# Substitutions in a minibinder against a fluoroacetyl-CoA-specific thioesterase-like protein

The target was a fluoroacetyl-CoA-specific thioesterase-like domain-containing protein from Actinomycetota.

Target sequence: MKSPEEVIGTVGLTVMTVRAGDTSVAMGIGDLPIVSQSHLMSLMEHAAIISMDEHLDPDESTIPISFEMITLSPASIGAELNGISRCIEVENRELTFECEVYEGERQVAAAMIKRSAVERVSFLARTAAQSLISEN

Starting binder sequence: MTKKEKRINKRLKKGHKKFREILKQFKEHLKAAEKHGPDSLHAEYTEGVNDLRMASKIVLKKYPKSAYYKHWKKLLKKIDKLYKEFKALD

Here is the predicted structure of the unmutated complex.
């Protein structure tokens, strides 16, 4: 991973158009035909991942650590949503992102996301080892 | 063979295959480090190989009568060799 000075301030942008399958009612997590919290979260996480494309080593990935979100306005089927994530802090290998979702100028959601940079093969080795020895 | 023994052997078979697949990737990192020198991730690779090594030792201690005991013993020898090779480049 590049230095904190190079990583802090990086921005990722994503877009989605809300389809019927993206709604809370379609997901079974509500009874209204509005974009689900799950898809808003995915949009912002994807923007955070994109922001790091040029700042990770080829053997690195990021994993999710935490996600704190508020929904500010609903969005209906057909809405075009723009997700924006900015890296605002780097501590060791932990990245903090300030995230927002807009329909035009109207803010739909805000979040604070934490992700950690990991070396991919060593991370998979650790999870494989833990999975193998954790059964009692 | 009991139901518990069948479940243990199936898990050890899957784990053995998964460890072998991960070791192939560590071997590629070692080849690169031997050719070009260790990179900034060398310590992470070494820790990852050690995680597999420690887990393999636990498997052999916990399941000495498993149908896959000899397979795991042979695998640990390969992991031990790979670990030493990574440590030599520290």
């Amino acid at each position: 991973m590049k230095s904190p000075e190079e990583v802090i301030g990086t921005v990722g942008l994503t877009v989605m158009t809300v389809r019927a399958g993206d709604t809370s009612v379609a997901m079974g997590i509500g009874d209204l035909p509005i974009v689900s919290q799950s898809h808003l979260m995915s949009l912002m996480e994807h923007a955070a991942i994109i922001s790091m494309d040029e700042h990770l080593d080829p053997d690195e990935s990021t994993i999710p650590i935490s996600f704190e979100m508020i929904t500010l306005s609903p969005a209906s089927i057909g809405a075009e949503l723009n997700g924006i994530s900015r890296c605002i802090e780097v501590e060791n290998r932990e990245l903090t992102f300030e995230c927002e979702v807009y329909e035009g100028e109207r803010q739909v959601a805000a979040a604070m996301i934490k992700r950690s940079a990991v070396e991919r093969v060593s991370f998979l080795a650790r999870t494989a080892a833990q999975s193998l020895i954790s059964e009692n | 063979m009991t139901k518990k023994e069948k479940r243990i052997n199936k898990r050890l078979k899957k784990g053995h295959k998964k460890f072998r697949e991960i070791l192939k990737q560590f071997k590629e990192h070692l080849k690169a480090a031997e050719k070009h020198g260790p990179d900034s991730l060398h310590a992470e690779y070494t820790e990852g190989v050690n995680d597999l090594r420690m887990a393999s030792k636990i498997v052999l201690k916990k399941y000495p009568k498993s149908a896959y005991y000899k397979h795991w013993k042979k695998l640990l020898k390969k992991i031990d060799k790979l670990y030493k090779e990574f440590k030599a480049l520290d």

Nothing was tested in the laboratory, so all structures and effects on binding are model predictions.

## L41Q

The predicted binding call for L41Q was no change. In the binder's second helix, L41 lay against target E119. Glutamine kept that contact and added a hydrogen bond to target E60, which brought no evident advantage. The starting design remained the incumbent, the best design so far.

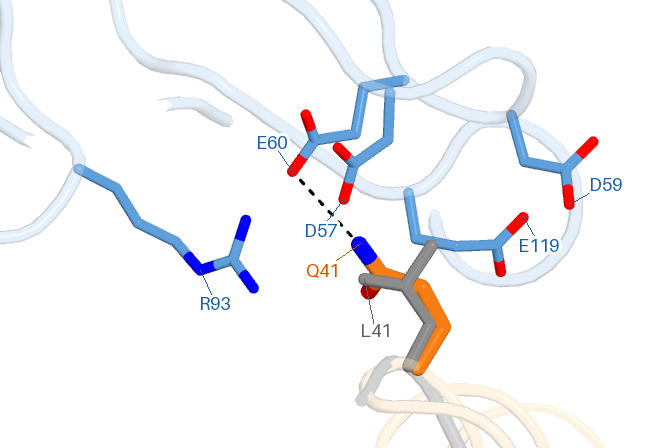
L41Q near target D57, D59, E60, R93 and E119, with the old side chain gray, the new one orange and target residues blue. These views use one predicted model apiece and draw its polar contacts as dashes; the text follows the consensus of the predictions, so the two can differ.

## F19M

F19M was evaluated, and the computed verdict was a loss. F19, in the binder's first helix, rested on a nonpolar helical patch formed by target A128, A129 and L132. The methionine variant could not be placed reliably on the target and was dropped. A flexible chain may cover this patch less well than a broad, rigid ring.

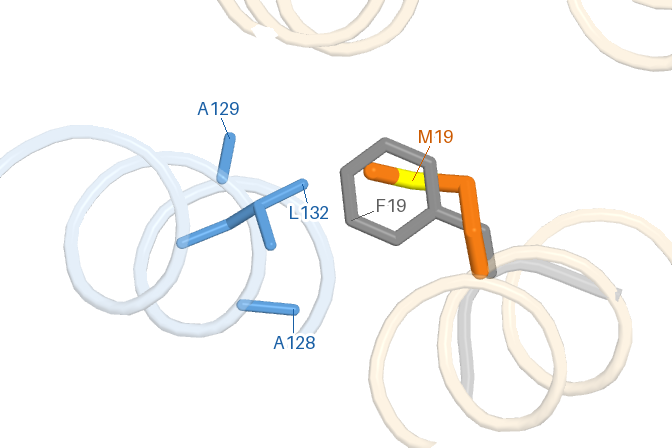
F19M beside target A128, A129 and L132, with the variant superimposed on the earlier design's pose.

## K18R/S40K

K18R/S40K probably improved binding, and by a large predicted margin. In the first helix, K18 had grazed target A128, and arginine made only marginal contact with target L124 and A128. The loop residue S40 had scarcely reached target D57, whereas lysine formed a salt bridge with it and a hydrogen bond to the backbone of target M1. Binder L41 also gained contact with target E60.

The new charge pair offered a plausible explanation, although neither substitution was tested alone. Both were carried forward in the new incumbent.

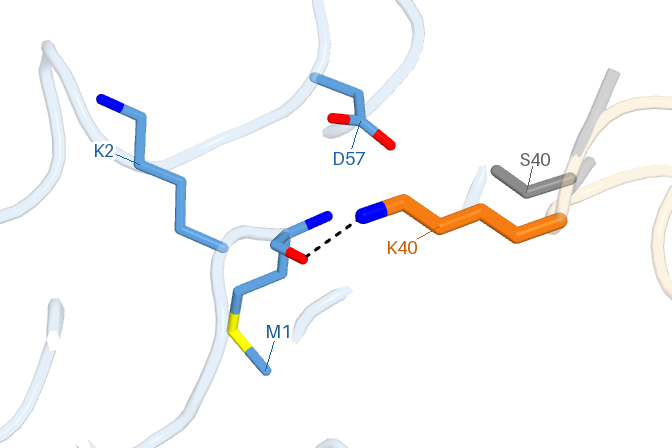
S40K with target M1, K2 and D57.

## E47S/A55N

E47S/A55N pushed predicted binding sharply downward. Both positions lay in the second helix, where E47 had lightly touched target R126 and A55 had sat against target A129. The variant had no dependable modelled pose and was discarded. Asparagine may have crowded a close nonpolar contact, or serine may have removed a helpful negative charge near the arginine, but the two effects could not be separated.

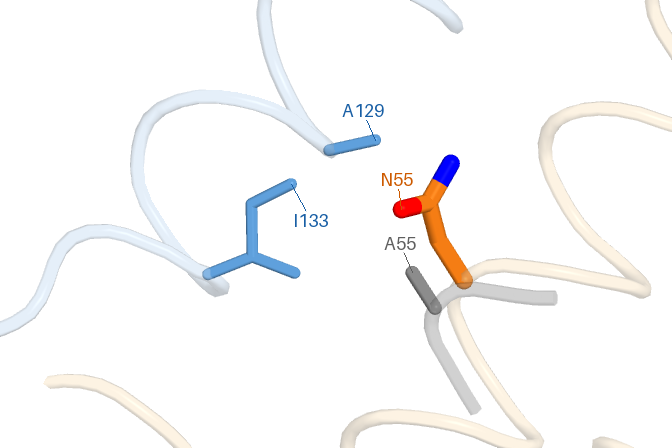
A55N near target A129 and I133.

## Q25E/F26W

Bearing the Q25E/F26W substitutions, the binder was predicted to bind much less strongly. In the first helix, Q25 had contacted target V121, and F26 had covered target V121, S122 and A125. The variant's position on the target was uncertain, leaving its contacts unknown. A charge beside valine or an oversized ring against the target helix could each have been responsible. Neither substitution was kept.

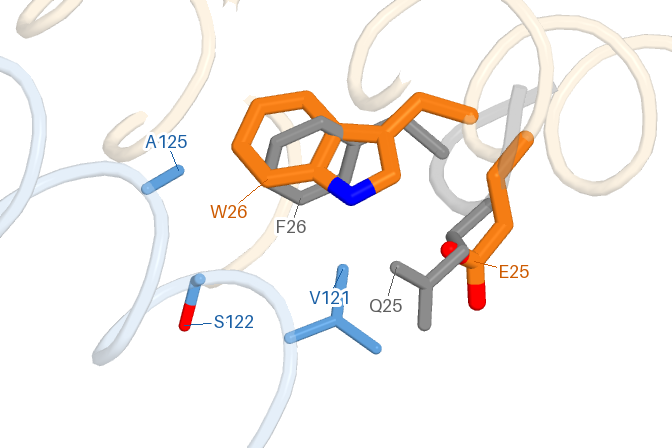
Q25E/F26W with target V121, S122 and A125.

## L41V

For L41V, the computed call was no change in binding. The incumbent's leucine touched target E60 and E119, while the shorter valine reached only E119. Binder F26 also lost contact with target S122. These contacts appeared dispensable, and the incumbent stood.

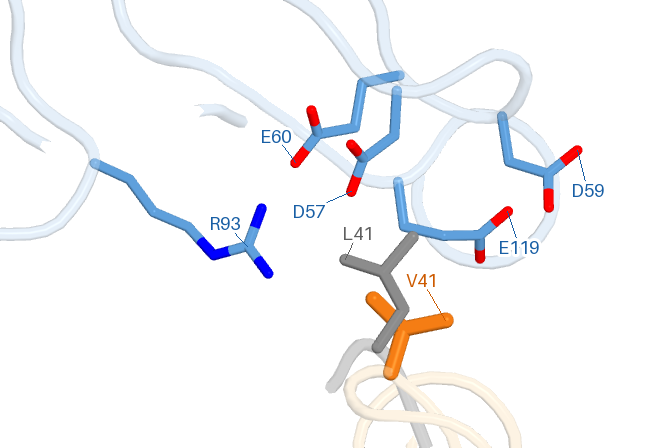
L41V among target D57, D59, E60, R93 and E119.

## E44D

E44D was assessed next, and the predicted verdict was a gain. E44, in the second helix, formed a salt bridge with target R93, lay against target E119 and made a backbone hydrogen bond with target S122. The shorter aspartate preserved the charge and the contacts with R93 and E119, but lost the hydrogen bond. These changes did not explain the improvement. The variant became the incumbent.

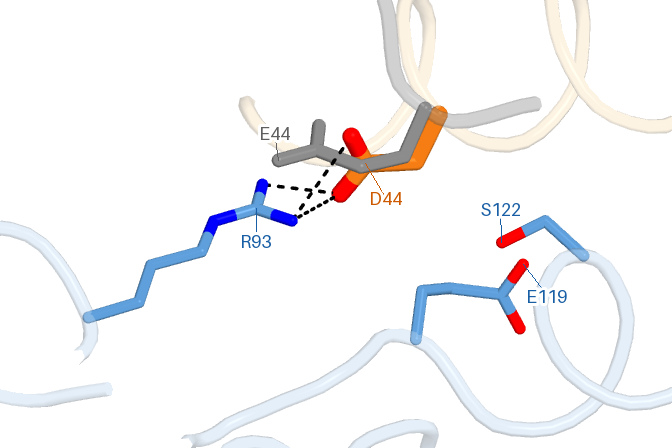
E44D with target R93, E119 and S122.

## R11F

R11F probably made no difference to binding. R11, in the first helix, donated a hydrogen bond to the backbone of target L132 and touched target E135. Phenylalanine could not form that bond but lay against both residues. Nonpolar contact may have offset the lost polar one, and the incumbent kept its arginine.

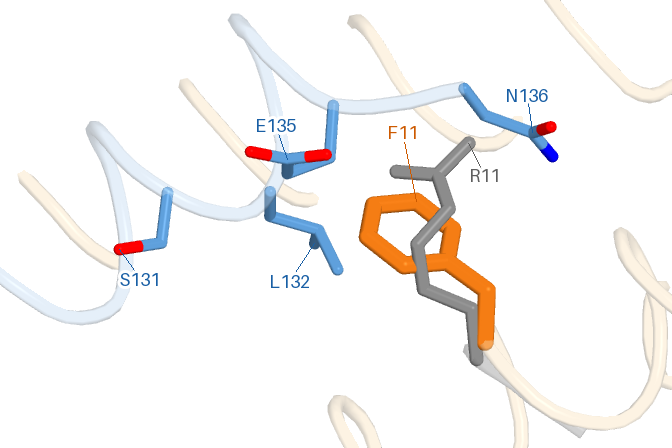
R11F beside target S131, L132, E135 and N136.

## Y45R

Y45R moved modelled binding upward. In the second helix, Y45 had hydrogen-bonded to target D59 and rested against target E119. Arginine stayed against E119 and formed salt bridges with both residues. Elsewhere, binder H29 gained contact with target V121, and binder L41 with target D57. A long, positively charged side chain likely complemented this acidic patch better than neutral tyrosine did. Y45R joined the incumbent.

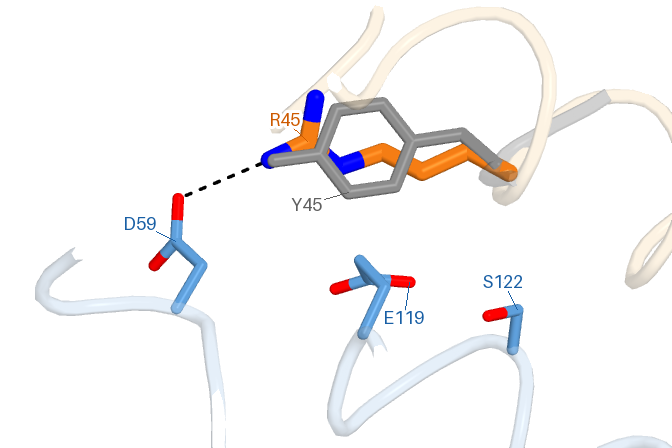
Y45R with target D59, E119 and S122.

## L41H/V59A

With L41H/V59A, the binder was expected to bind with essentially unchanged strength. L41 had touched target D57, E60 and E119. Histidine hydrogen-bonded to D57 and retained the other contacts, although binder D44 lost touch with target E119. Further along the second helix, alanine still reached target L132, as V59 had. An added hydrogen bond at position 41 again came without a net benefit, though opposing effects of the paired substitutions remained possible. The pair was not adopted.

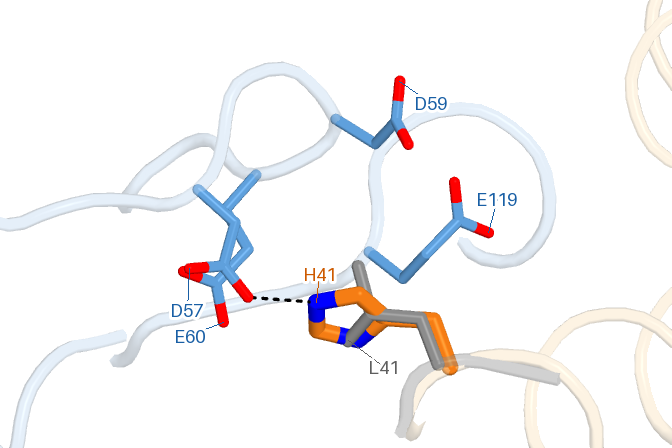
L41H near target D57, D59, E60 and E119.

## R11F in the Y45R background

The predicted call for R11F in this background was no change. Here R11 contacted only target E135, and phenylalanine exchanged that contact for one with target L132. The repeated neutral result suggested that position 11 had little preference between these side chains. Arginine stayed.

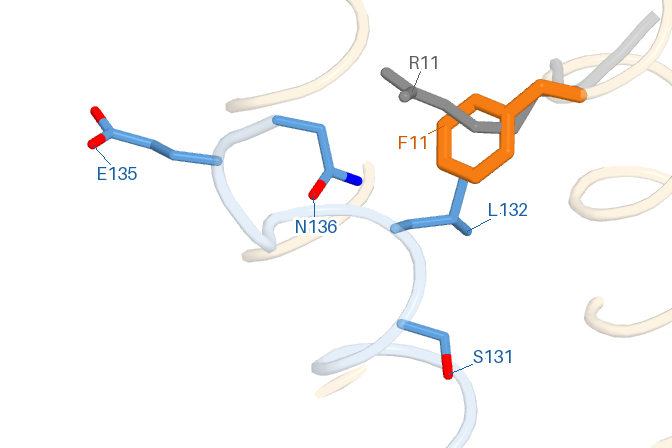
R11F near target S131, L132, E135 and N136.

## Y63H

Y63H was evaluated, with a neutral computed verdict. Y63, in a binder loop, only brushed target E135, and histidine made no persistent contact with the target. Binder R11 regained its hydrogen bond to the backbone of target L132. The tyrosine seemed too peripheral to matter much, and the incumbent was unchanged.

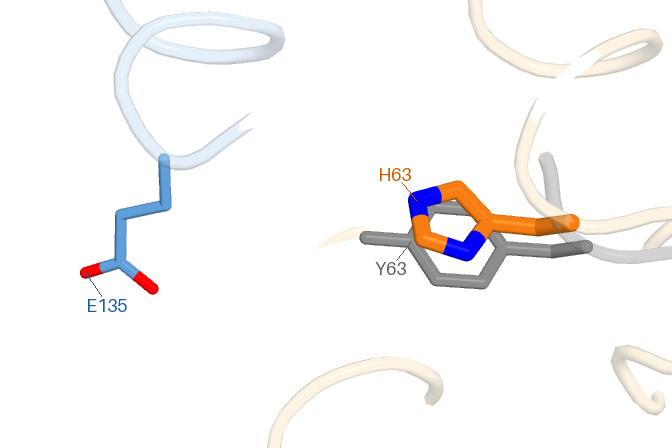
Y63H with target E135.

## K10A

K10A probably left binding as it was. Neither lysine nor alanine at this first-helix position made lasting contact with the target, which likely explained why removing the charge had no apparent effect. The substitution was not retained.

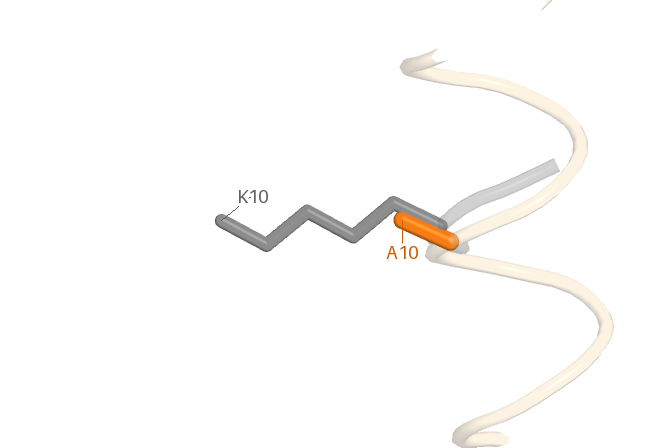
K10A, with no target residue close enough to be drawn.

## D44E

D44E shifted predicted binding in neither direction. Like aspartate, the restored glutamate formed a salt bridge with target R93 and touched target E119, and it added a hydrogen bond to the E119 backbone. The earlier advantage of aspartate therefore did not recur in a binder carrying R45, and the contacts did not show why. D44 remained in the incumbent.

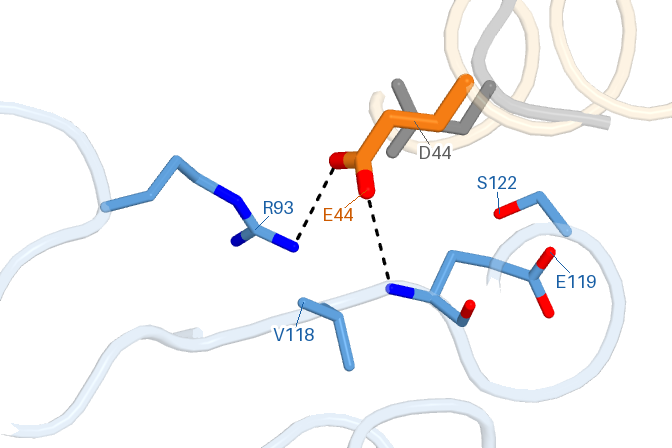
D44E with target R93, V118, E119 and S122.

## R45Y/L52I

Carrying R45Y/L52I, the binder was predicted to bind less strongly. Tyrosine still touched target E119, but replaced the salt bridges to target D59 and E119 with a hydrogen bond to D59. The contacts of binder H29 with target V121 and binder L41 with target D57 also disappeared. In the second helix, isoleucine lay against target A125 just as L52 had.

Because this undid the changes seen with Y45R alone, loss of the arginine was the likelier cause, although a cost from L52I could not be excluded. The variant was rejected.

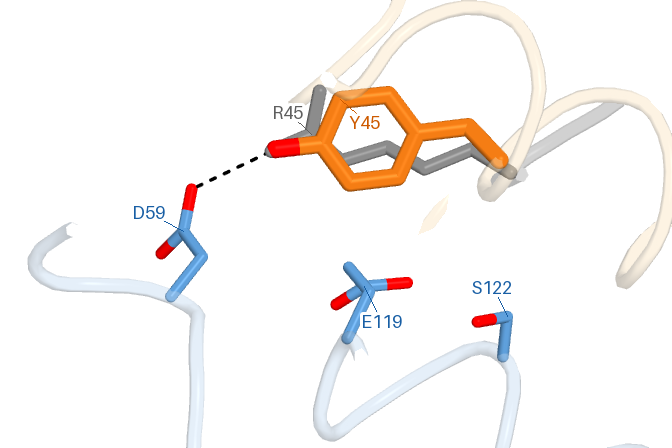
R45Y with target D59, E119 and S122.

## F26N

The modelled binding call for F26N was no change. The phenylalanine ring had covered target V121, S122 and A125, whereas the small, polar asparagine only skimmed V121. Binder R45 lost its salt bridge to target E119, while binder D39 no longer sat close to the like-charged target D59. Relief of that repulsion may have balanced the losses, or the ring may have contributed less than its contacts implied. The incumbent retained F26.

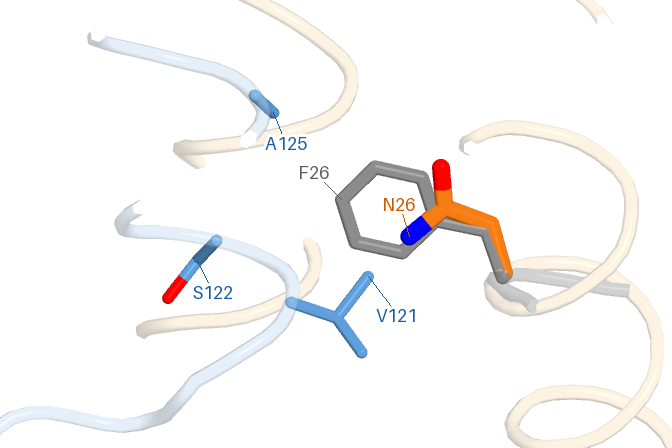
F26N beside target V121, S122 and A125.

## I58L

I58L was assessed, and the predicted verdict was neutral. Both side chains, in the second helix, rested against target I133. They are equal in size and similarly nonpolar, so the position of the branch apparently mattered little. I58 was kept.

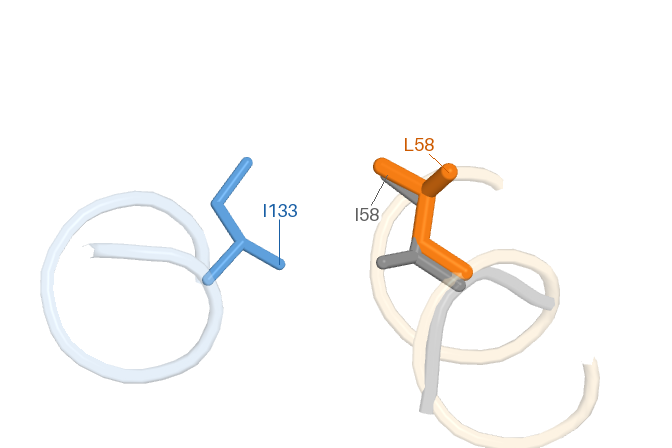
I58L with target I133.

## Final design

The best design carried K18R/S40K/E44D/Y45R. It was predicted to bind far better than the starting design, and its interface was modelled with confidence.

Final binder sequence: MTKKEKRINKRLKKGHKRFREILKQFKEHLKAAEKHGPDKLHADRTEGVNDLRMASKIVLKKYPKSAYYKHWKKLLKKIDKLYKEFKALD

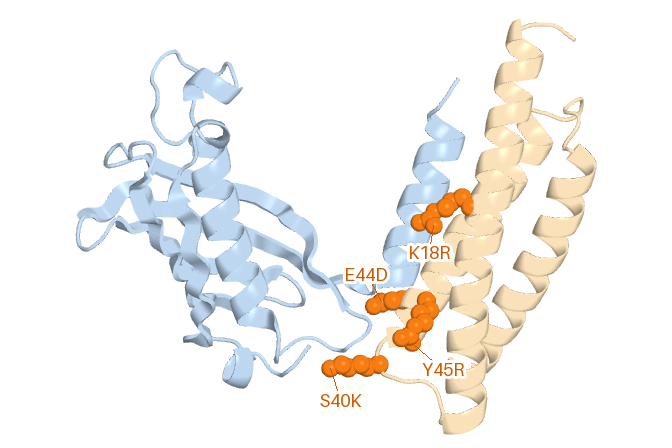
The final complex, with the target pale blue, the binder pale orange and the side chains that differ from the start shown as orange spheres.

## What the predictions favored

The predictions favored nonpolar coverage of the target helix running from V121 to I133. Binder F19 covered target A128, A129 and L132, and its ring was preferred to methionine. Around it, binder I22 and L52 met target A125, A55 met A129, I58 met I133, and V59 and W72 met L132. Binder Q25, F26 and H29 lay against target V121.

Beside this helix, the predictions favored complementary charges. The clearest case was arginine at binder position 45, bridging target D59 and E119. Lysine at 40, introduced together with R18, accompanied a large predicted gain, although the final model showed only its hydrogen bond to the target M1 backbone and no salt bridge to D57. Acidic binder residues at 44 and 51 paired with target R93 and R126, respectively, with aspartate preferred over glutamate at 44 in only one background.

The substitutions to avoid, on these predictions, were F19M and the pairs E47S/A55N, Q25E/F26W and R45Y/L52I. Binder positions 10, 11, 41, 58 and 63 tolerated the replacements tried, and position 26 accepted asparagine. Extra hydrogen bonds from position 41 brought no predicted gain, so the favored design rested on preserving the nonpolar contacts along the target helix and placing positive charge at the neighboring acidic patch.